User: A phenylalanine near this target's C-terminus sits among several greasy binder side chains. The target is a C2H2-type domain-containing protein from Chlamydia, paired with a 90-residue minibinder.

Target sequence: MGNVDDLKLYICRLKFPGEKEVIKYSLSPEKICELGEEELFSNPIEVSGSLEKIDNEQWILSLSISTQLGLRCCICDKKFLYSVNSIEISHLICHEDAKSGVFDCKDLIRQELLLESDHFQECEKESCPERGNIVQFLEDRKRIKRETPFDNL

Starting binder: GFSDAQMKVLIPFVARRFRQVARRSAGDPDVARLLEDIAEWAERDPEFQEKMMPALVERAARNSMREMREIVRANAPYLKRYRRRVRRRQ

In silico complex, binder last:
Amino acid sequence: MGNVDDLKLYICRLKFPGEKEVIKYSLSPEKICELGEEELFSNPIEVSGSLEKIDNEQWILSLSISTQLGLRCCICDKKFLYSVNSIEISHLICHEDAKSGVFDCKDLIRQELLLESDHFQECEKESCPERGNIVQFLEDRKRIKRETPFDNL
Amino acid sequence: GFSDAQMKVLIPFVARRFRQVARRSAGDPDVARLLEDIAEWAERDPEFQEKMMPALVERAARNSMREMREIVRANAPYLKRYRRRVRRRQ
Repeated sequence: MGNVDDLKLYICRLKFPGEKEVIKYSLSPEKICELGEEELFSNPIEVSGSLEKIDNEQWILSLSISTQLGLRCCICDKKFLYSVNSIEISHLICHEDAKSGVFDCKDLIRQELLLESDHFQECEKESCPERGNIVQFLEDRKRIKRETPFDNL
Repeated sequence: GFSDAQMKVLIPFVARRFRQVARRSAGDPDVARLLEDIAEWAERDPEFQEKMMPALVERAARNSMREMREIVRANAPYLKRYRRRVRRRQ
């Protein structure tokens, strides 16, 4: 069972509806890393799940992704490791998406990790030592959101 | 508005946050540059500080990086116009 390219799923190998392929591997971070992202993607990504054929037009991909991301604290900007203790992905693959019989998971996995990395995160288990300087602005206060806050410039 | 004591704390925070997002925005160079402009103006431009600091603090303290990129992208015309005004003052 070689995943010669861990990111490629050979959907054509599933012949009958209900047939499943188990997915389990450790992805090297350089496989999804782009220029300037080496700090963020510096640890292996544990991928597990399944690919199931529904019919001749559709497959369901179910993945569980775990890793540690290299982030910068949103308050003090110090580097820290942020544990991702599983992101669940459920993705419908349509025939149009994989006409060659192969589906490439790179963007799917990468985008979910980027979304996770975009959240407001603090070092020290959400208790950054410098939090006190801005605590009023981190607590819930009702504010009317403006879509064009810079229109008065 | 914010007091002088509050501004001493908030300016570094805002500038760091916008630069942090700029570093993670290499895929959209125009947005990355505007984010860096905002950080610089927050540090050094009294008009920008007076007009924008409450909005900047709210975004820096509450928004994800994606949300911060989106708001800059949506407001790019205003920010680029402001950049021209700043340059003419030099």

What does that residue touch?

Expert: It is target F150, and binder helices 2, 3 and 4 all contact it. Binder helix 1 runs from target F137 past I75 to the acidic D77 and D118. All structures and binding outcomes here come from computation, not measurement.

User: What does A61V+R69K do? In binder helix 3, A61 touches target F137, while R69 in helix 4 forms a salt bridge with target D118.

Expert: The predicted effect is neutral, so the starting design remains the current lead. V61 touches target L138 instead, and K69 finds no lasting partner. The bridge from position 69 may be dispensable.

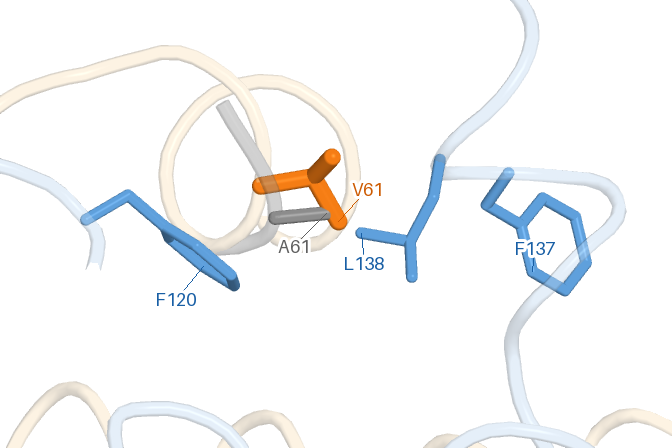
Binder A61V near target F120, F137 and L138, with the old side chain gray, the new one orange and target residues blue. These views use one predicted model apiece and draw its polar contacts as dashes; a bond that most other predictions lack is treated as absent in the text.

User: And F13Y+R59Y? F13 in helix 1 lies against target I75 and I134, and R59 in helix 3 hydrogen-bonds to the backbone of target R146.

Expert: This variant comes out level in the prediction and is not kept. Y13 retains both isoleucine contacts, while Y59 rests on target P149. The isoleucines apparently accept either aromatic ring.

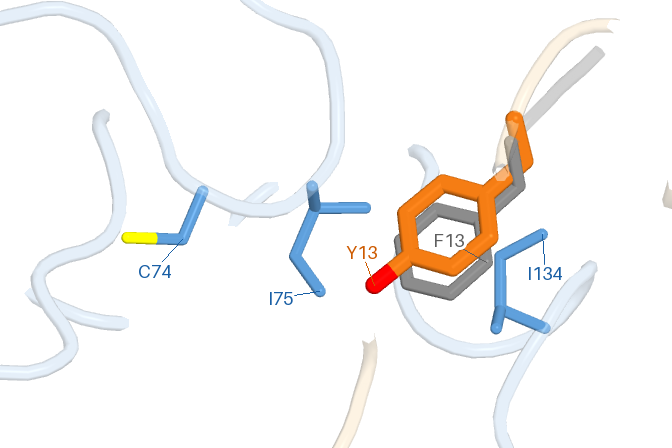
Binder F13Y with target C74, I75 and I134.

User: What about F13E, at that same spot against target I75 and I134?

Expert: The modelled interaction gets much weaker, and the binder can no longer be placed reliably. There are no trustworthy new contacts, but glutamate would remove the ring and put a charge against hydrocarbon, a likely cause.

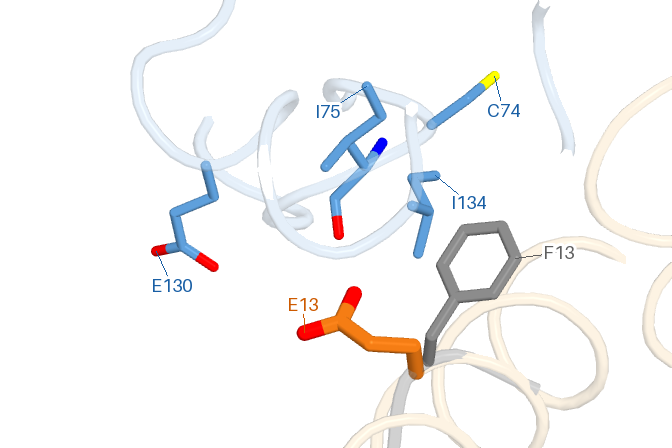
Binder F13E, overlaid on the current lead's pose, with target C74, I75, E130 and I134.

User: How does M65F fare? M65 in helix 4 touches target D118, and their backbones share a hydrogen bond.

Expert: It comes out ahead in the prediction and becomes the current lead. F65 keeps both interactions and also reaches target C74. A broad, rigid ring probably fills this space better than flexible methionine.

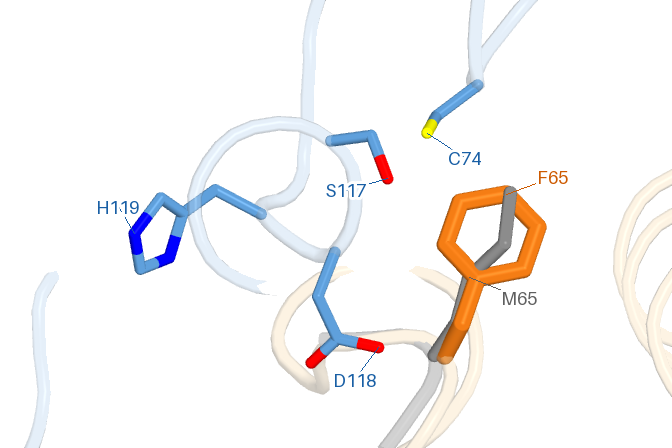
Binder M65F with target C74, S117, D118 and H119.

User: Then F65Y, adding a hydroxyl to the ring that touches target C74 and D118?

Expert: The modelled interaction is essentially unchanged, and F65 stays. Y65 keeps the interactions with D118 but loses C74, suggesting that the aromatic shape matters more than that particular contact.

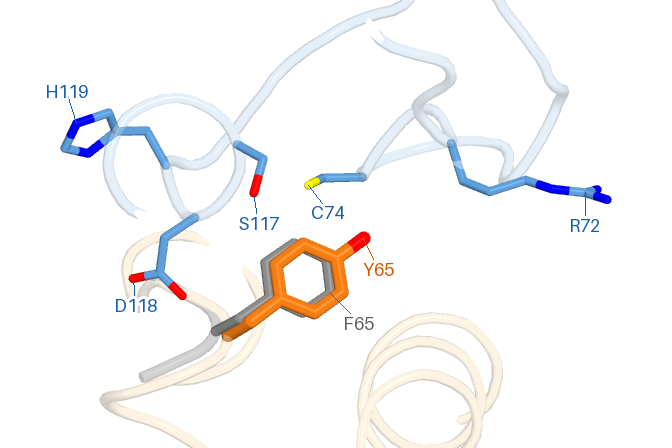
Binder F65Y with target R72, C74, S117, D118 and H119.

User: What happens with R16V+F65K? R16 in helix 1 hydrogen-bonds to the backbone of target I75, touches C76 and pairs with E130. F65 lies against target C74 and D118.

Expert: The pair is expected to hurt badly, and no dependable binding arrangement emerges. Valine cannot make arginine's polar bonds, and lysine lacks the ring, so either replacement could be responsible.

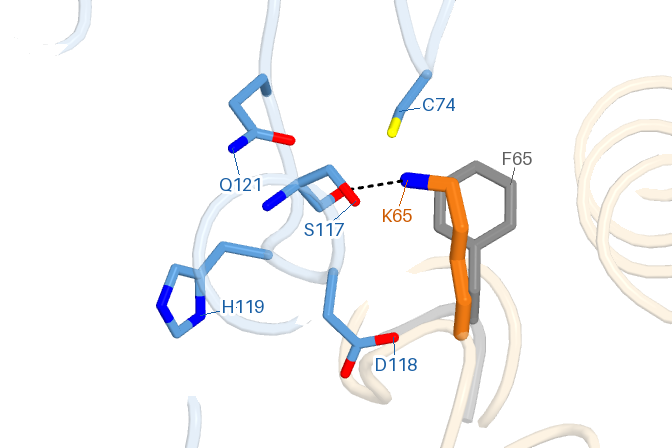
Binder F65K with target C74, S117, D118, H119 and Q121.

User: How about V57Q+N63M? V57 in helix 3 contacts target F137, and the loop residue N63 only grazes target F120.

Expert: The prediction shows no real difference, so neither is adopted here. Q57 still touches F137, and M63 reaches target I144. Some neighboring binder residues add contacts too, without a net predicted gain.

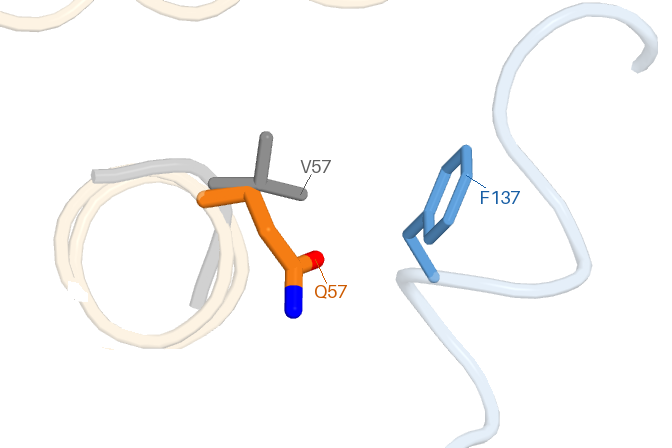
Binder V57Q beside target F137.

User: And F2W+F65Y? F2, in the N-terminal loop, rests on target F137, and F65 on target C74 and D118.

Expert: This is computed to be neutral, leaving the current lead in place. W2 stays on F137, and Y65 again keeps D118 without C74. Both positions seem to tolerate a different aromatic.

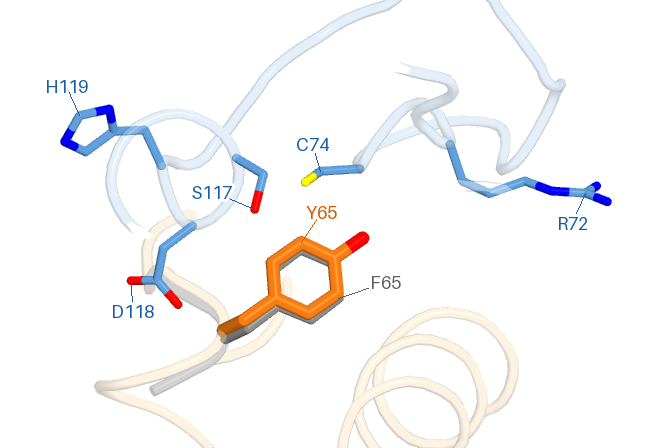
Binder F65Y with target R72, C74, S117, D118 and H119.

User: What does F13W+R85I do? F13 sits against target I75 and I134, while R85 in helix 4 just brushes target L153.

Expert: It is expected neither to help nor to hurt, and is set aside. W13 holds both isoleucines, reaches target L138 and hydrogen-bonds to the backbone of target C74, while I85 has no stable contact. Position 13 appears to have room for a larger ring, with no evident reward.

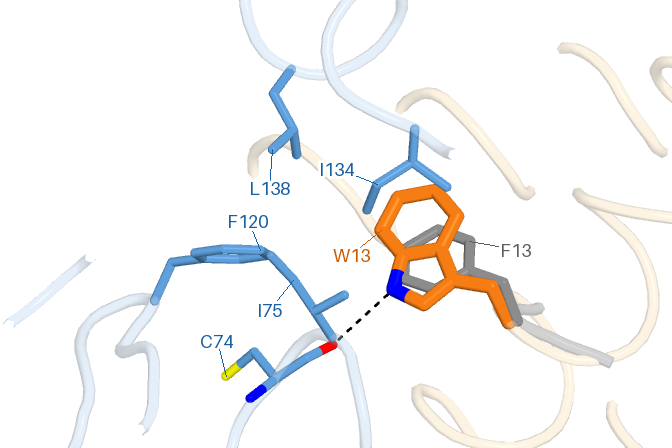
Binder F13W with target C74, I75, F120, I134 and L138.

User: What about A55F+N63M? A55 in helix 3 hardly reaches target P149, and N63 grazes target F120.

Expert: The modelled interaction gets stronger, making this the current lead. F55 settles against target F150, while M63 still only skims F120. Elsewhere, binder R24 gains a salt bridge to target D118 and binder R17 a hydrogen bond to the backbone of target C74. Ring-to-ring contact at F150 is a plausible reason, though neither replacement is tested alone.

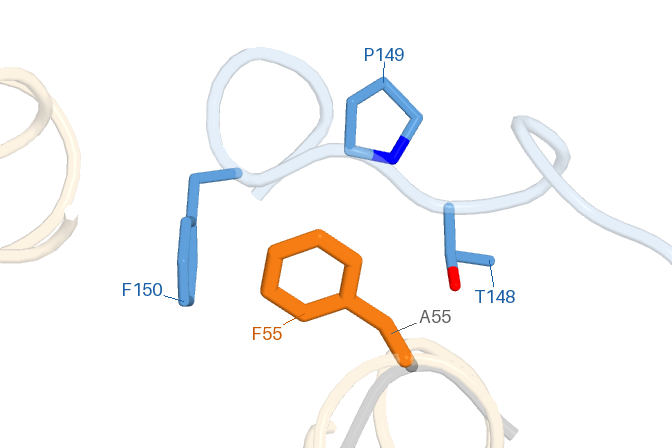
Binder A55F with target T148, P149 and F150.

User: How does R24Y fare? R24 in helix 1 lies against target S117, hydrogen-bonds to its side chain and backbone, and pairs with D118.

Expert: The predicted effect is strongly negative, with the binder's placement left uncertain. Tyrosine has neither arginine's positive charge nor its several hydrogen-bond donors, which this polar, acidic patch probably needs.

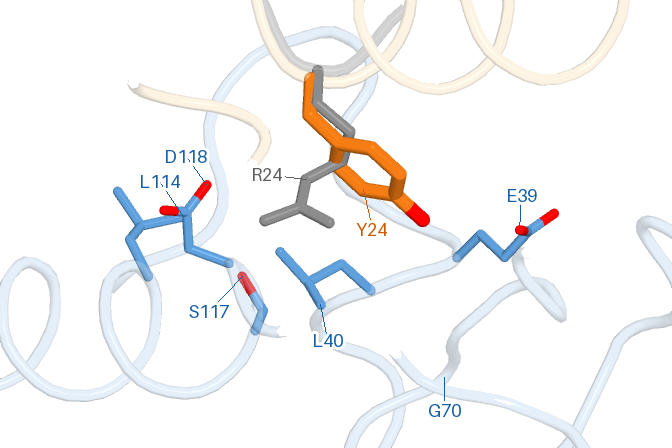
Binder R24Y with target E39, L40, G70, L114, S117 and D118.

User: And Q20R? Q20 in helix 1 hydrogen-bonds to target D77 and the backbone of C73.

Expert: It falls far behind in the prediction. R20 forms a salt bridge with D77 but loses the C73 bond and presses against the target's positively charged R72. Binder R23 loses its own bridge to D77, and binder R24 some of its hold on target S117. Repulsion and a disturbed polar network likely outweigh the new pairing.

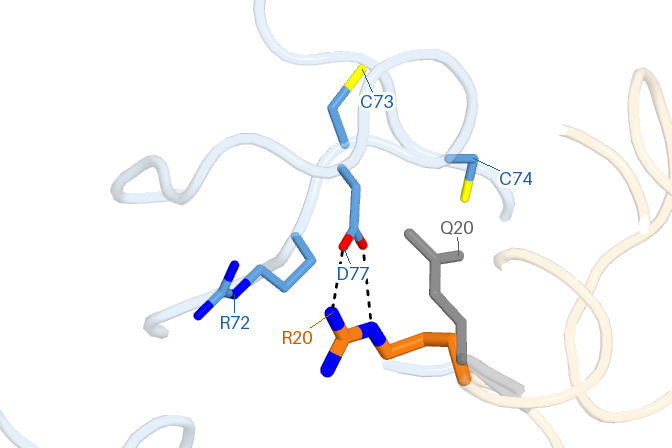
Binder Q20R with target R72, C73, C74 and D77.

User: What comes of F65Q+R66L? F65 touches target C74 and D118, while its neighbor R66 has only marginal contact with D118.

Expert: The combination is computed to be unfavorable and is dropped. Q65 keeps D118 and bonds to the backbone of target S117 but leaves C74, and L66 remains peripheral. Binder R17 and R24 also lose backbone hydrogen bonds to the target. Losing the ring may be the cost, although R66L could contribute.

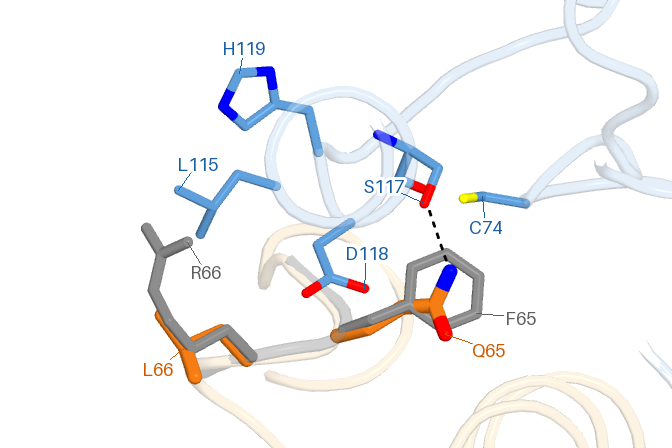
Binder F65Q+R66L with target C74, L115, S117, D118 and H119.

User: And R62F+R66L? R62 in helix 3 lightly touches target F120, as R66 does target D118.

Expert: Here the modelled interaction gets far weaker. F62 meets target L138 and L66 engages D118, including through a backbone hydrogen bond. However, binder R24 loses its bridge to D118, and binder R17 its bond to target C74. Removing two positive charges near an acidic patch may matter, but the contacts do not fully explain so large a drop.

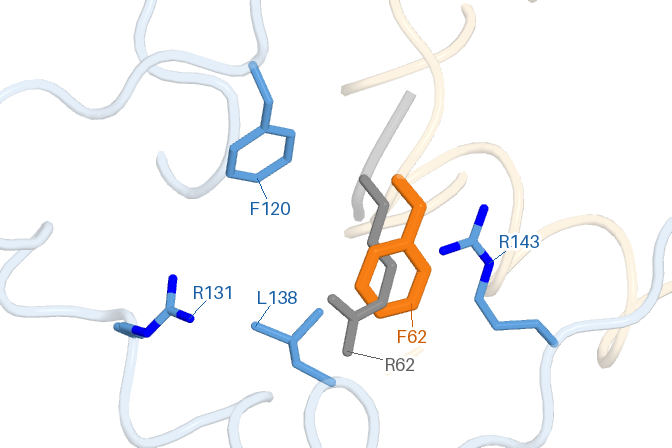
Binder R62F with target F120, R131, L138 and R143.

User: What does I38K do? I38 in helix 2 lies against target F150.

Expert: It is expected to hurt, so isoleucine stays. K38 makes no persistent target contact, and binder R24 again loses its bridge to target D118. A charge probably fits poorly in the hydrophobic cluster around F150 and may also unsettle the binder's helices.

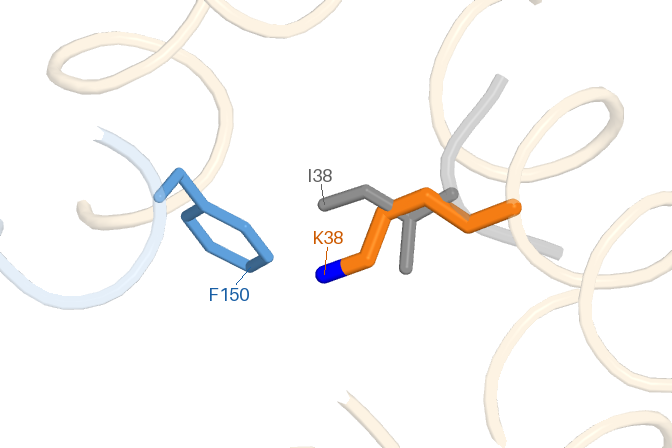
Binder I38K beside target F150.

User: How about Q6E+I11V, both in helix 1? Q6 touches target F137, and I11 has no consistent target contact.

Expert: The predicted effect is positive, and this variant takes over as the current lead. E6 keeps F137 and adds a salt bridge to target R141, while V11 stays off the interface. The charge pairing is the likelier explanation, but an internal effect of valine cannot be excluded.

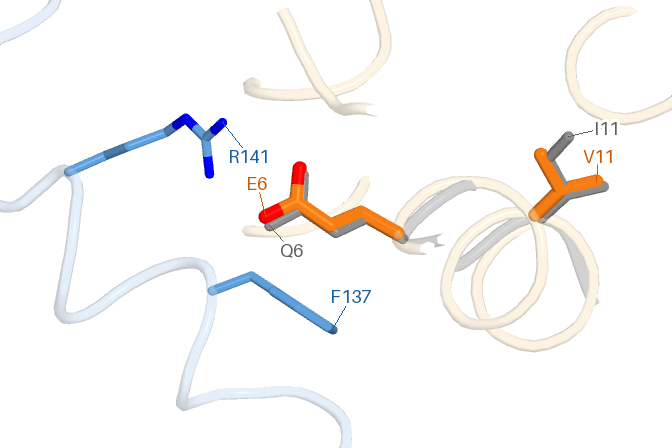
Binder Q6E+I11V with target F137 and R141.

User: And K51M+R62G? K51 in helix 3 touches target L153 and hydrogen-bonds to the backbone of N152. R62 grazes target F120.

Expert: This pair comes out behind in the prediction and is not carried forward. M51 keeps L153 but loses the hydrogen bond, and G62 remains marginal. Binder R24's bridge to target D118 also disappears. The lost polar bonds or glycine's tendency to loosen a helix could be responsible.

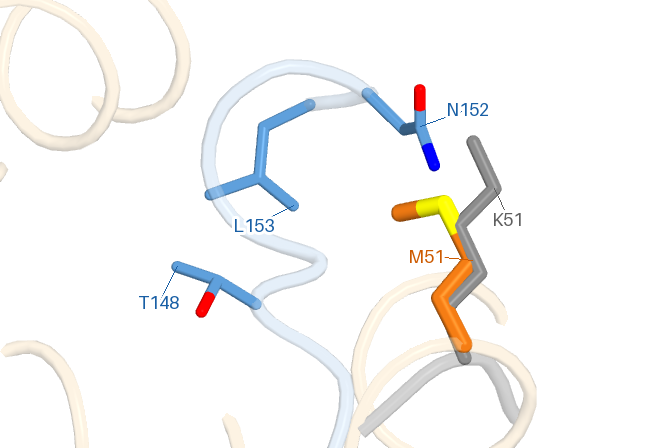
Binder K51M with target T148, N152 and L153.

User: Which design is best overall?

Expert: The one carrying Q6E+I11V+A55F+N63M+M65F, which comes out far ahead of the start in the prediction and has a confidently modelled interface.

Final binder: GFSDAEMKVLVPFVARRFRQVARRSAGDPDVARLLEDIAEWAERDPEFQEKMMPFLVERAARMSFREMREIVRANAPYLKRYRRRVRRRQ

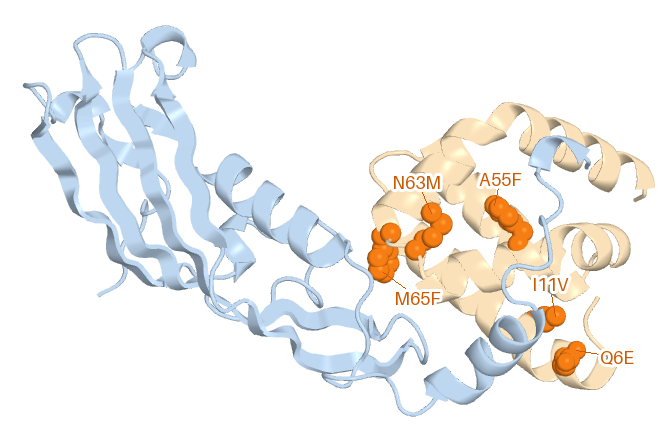
The whole final complex, with the target pale blue, the binder pale orange and side chains that differ from the start as orange spheres.

User: What does this target want from a binder?

Expert: The predictions favor hydrophobic coverage around a precise polar center. Binder position 13 suits an aromatic against target I75 and I134, and position 65 suits phenylalanine or tyrosine beside target D118. Target F150 is surrounded by binder M52, F55, I71, Y78 and L79, with isoleucine preferred to lysine at binder position 38. Near target F137 and R141, the best design places glutamate at position 6, although that replacement, like F55, is only assessed as part of a pair.

In the polar center, the predictions favor keeping binder Q20 for target C73 and D77, and binder R24 for target S117 and D118. Binder R16, R17 and K51 supply hydrogen bonds to the target backbone, though their individual worth is untested.

The predictions argue against glutamate at binder position 13, arginine at 20 beside target R72, and tyrosine at 24. They also suggest caution about removing binder R62 or R66, since every paired variant that does so comes out behind, even when it adds new contacts.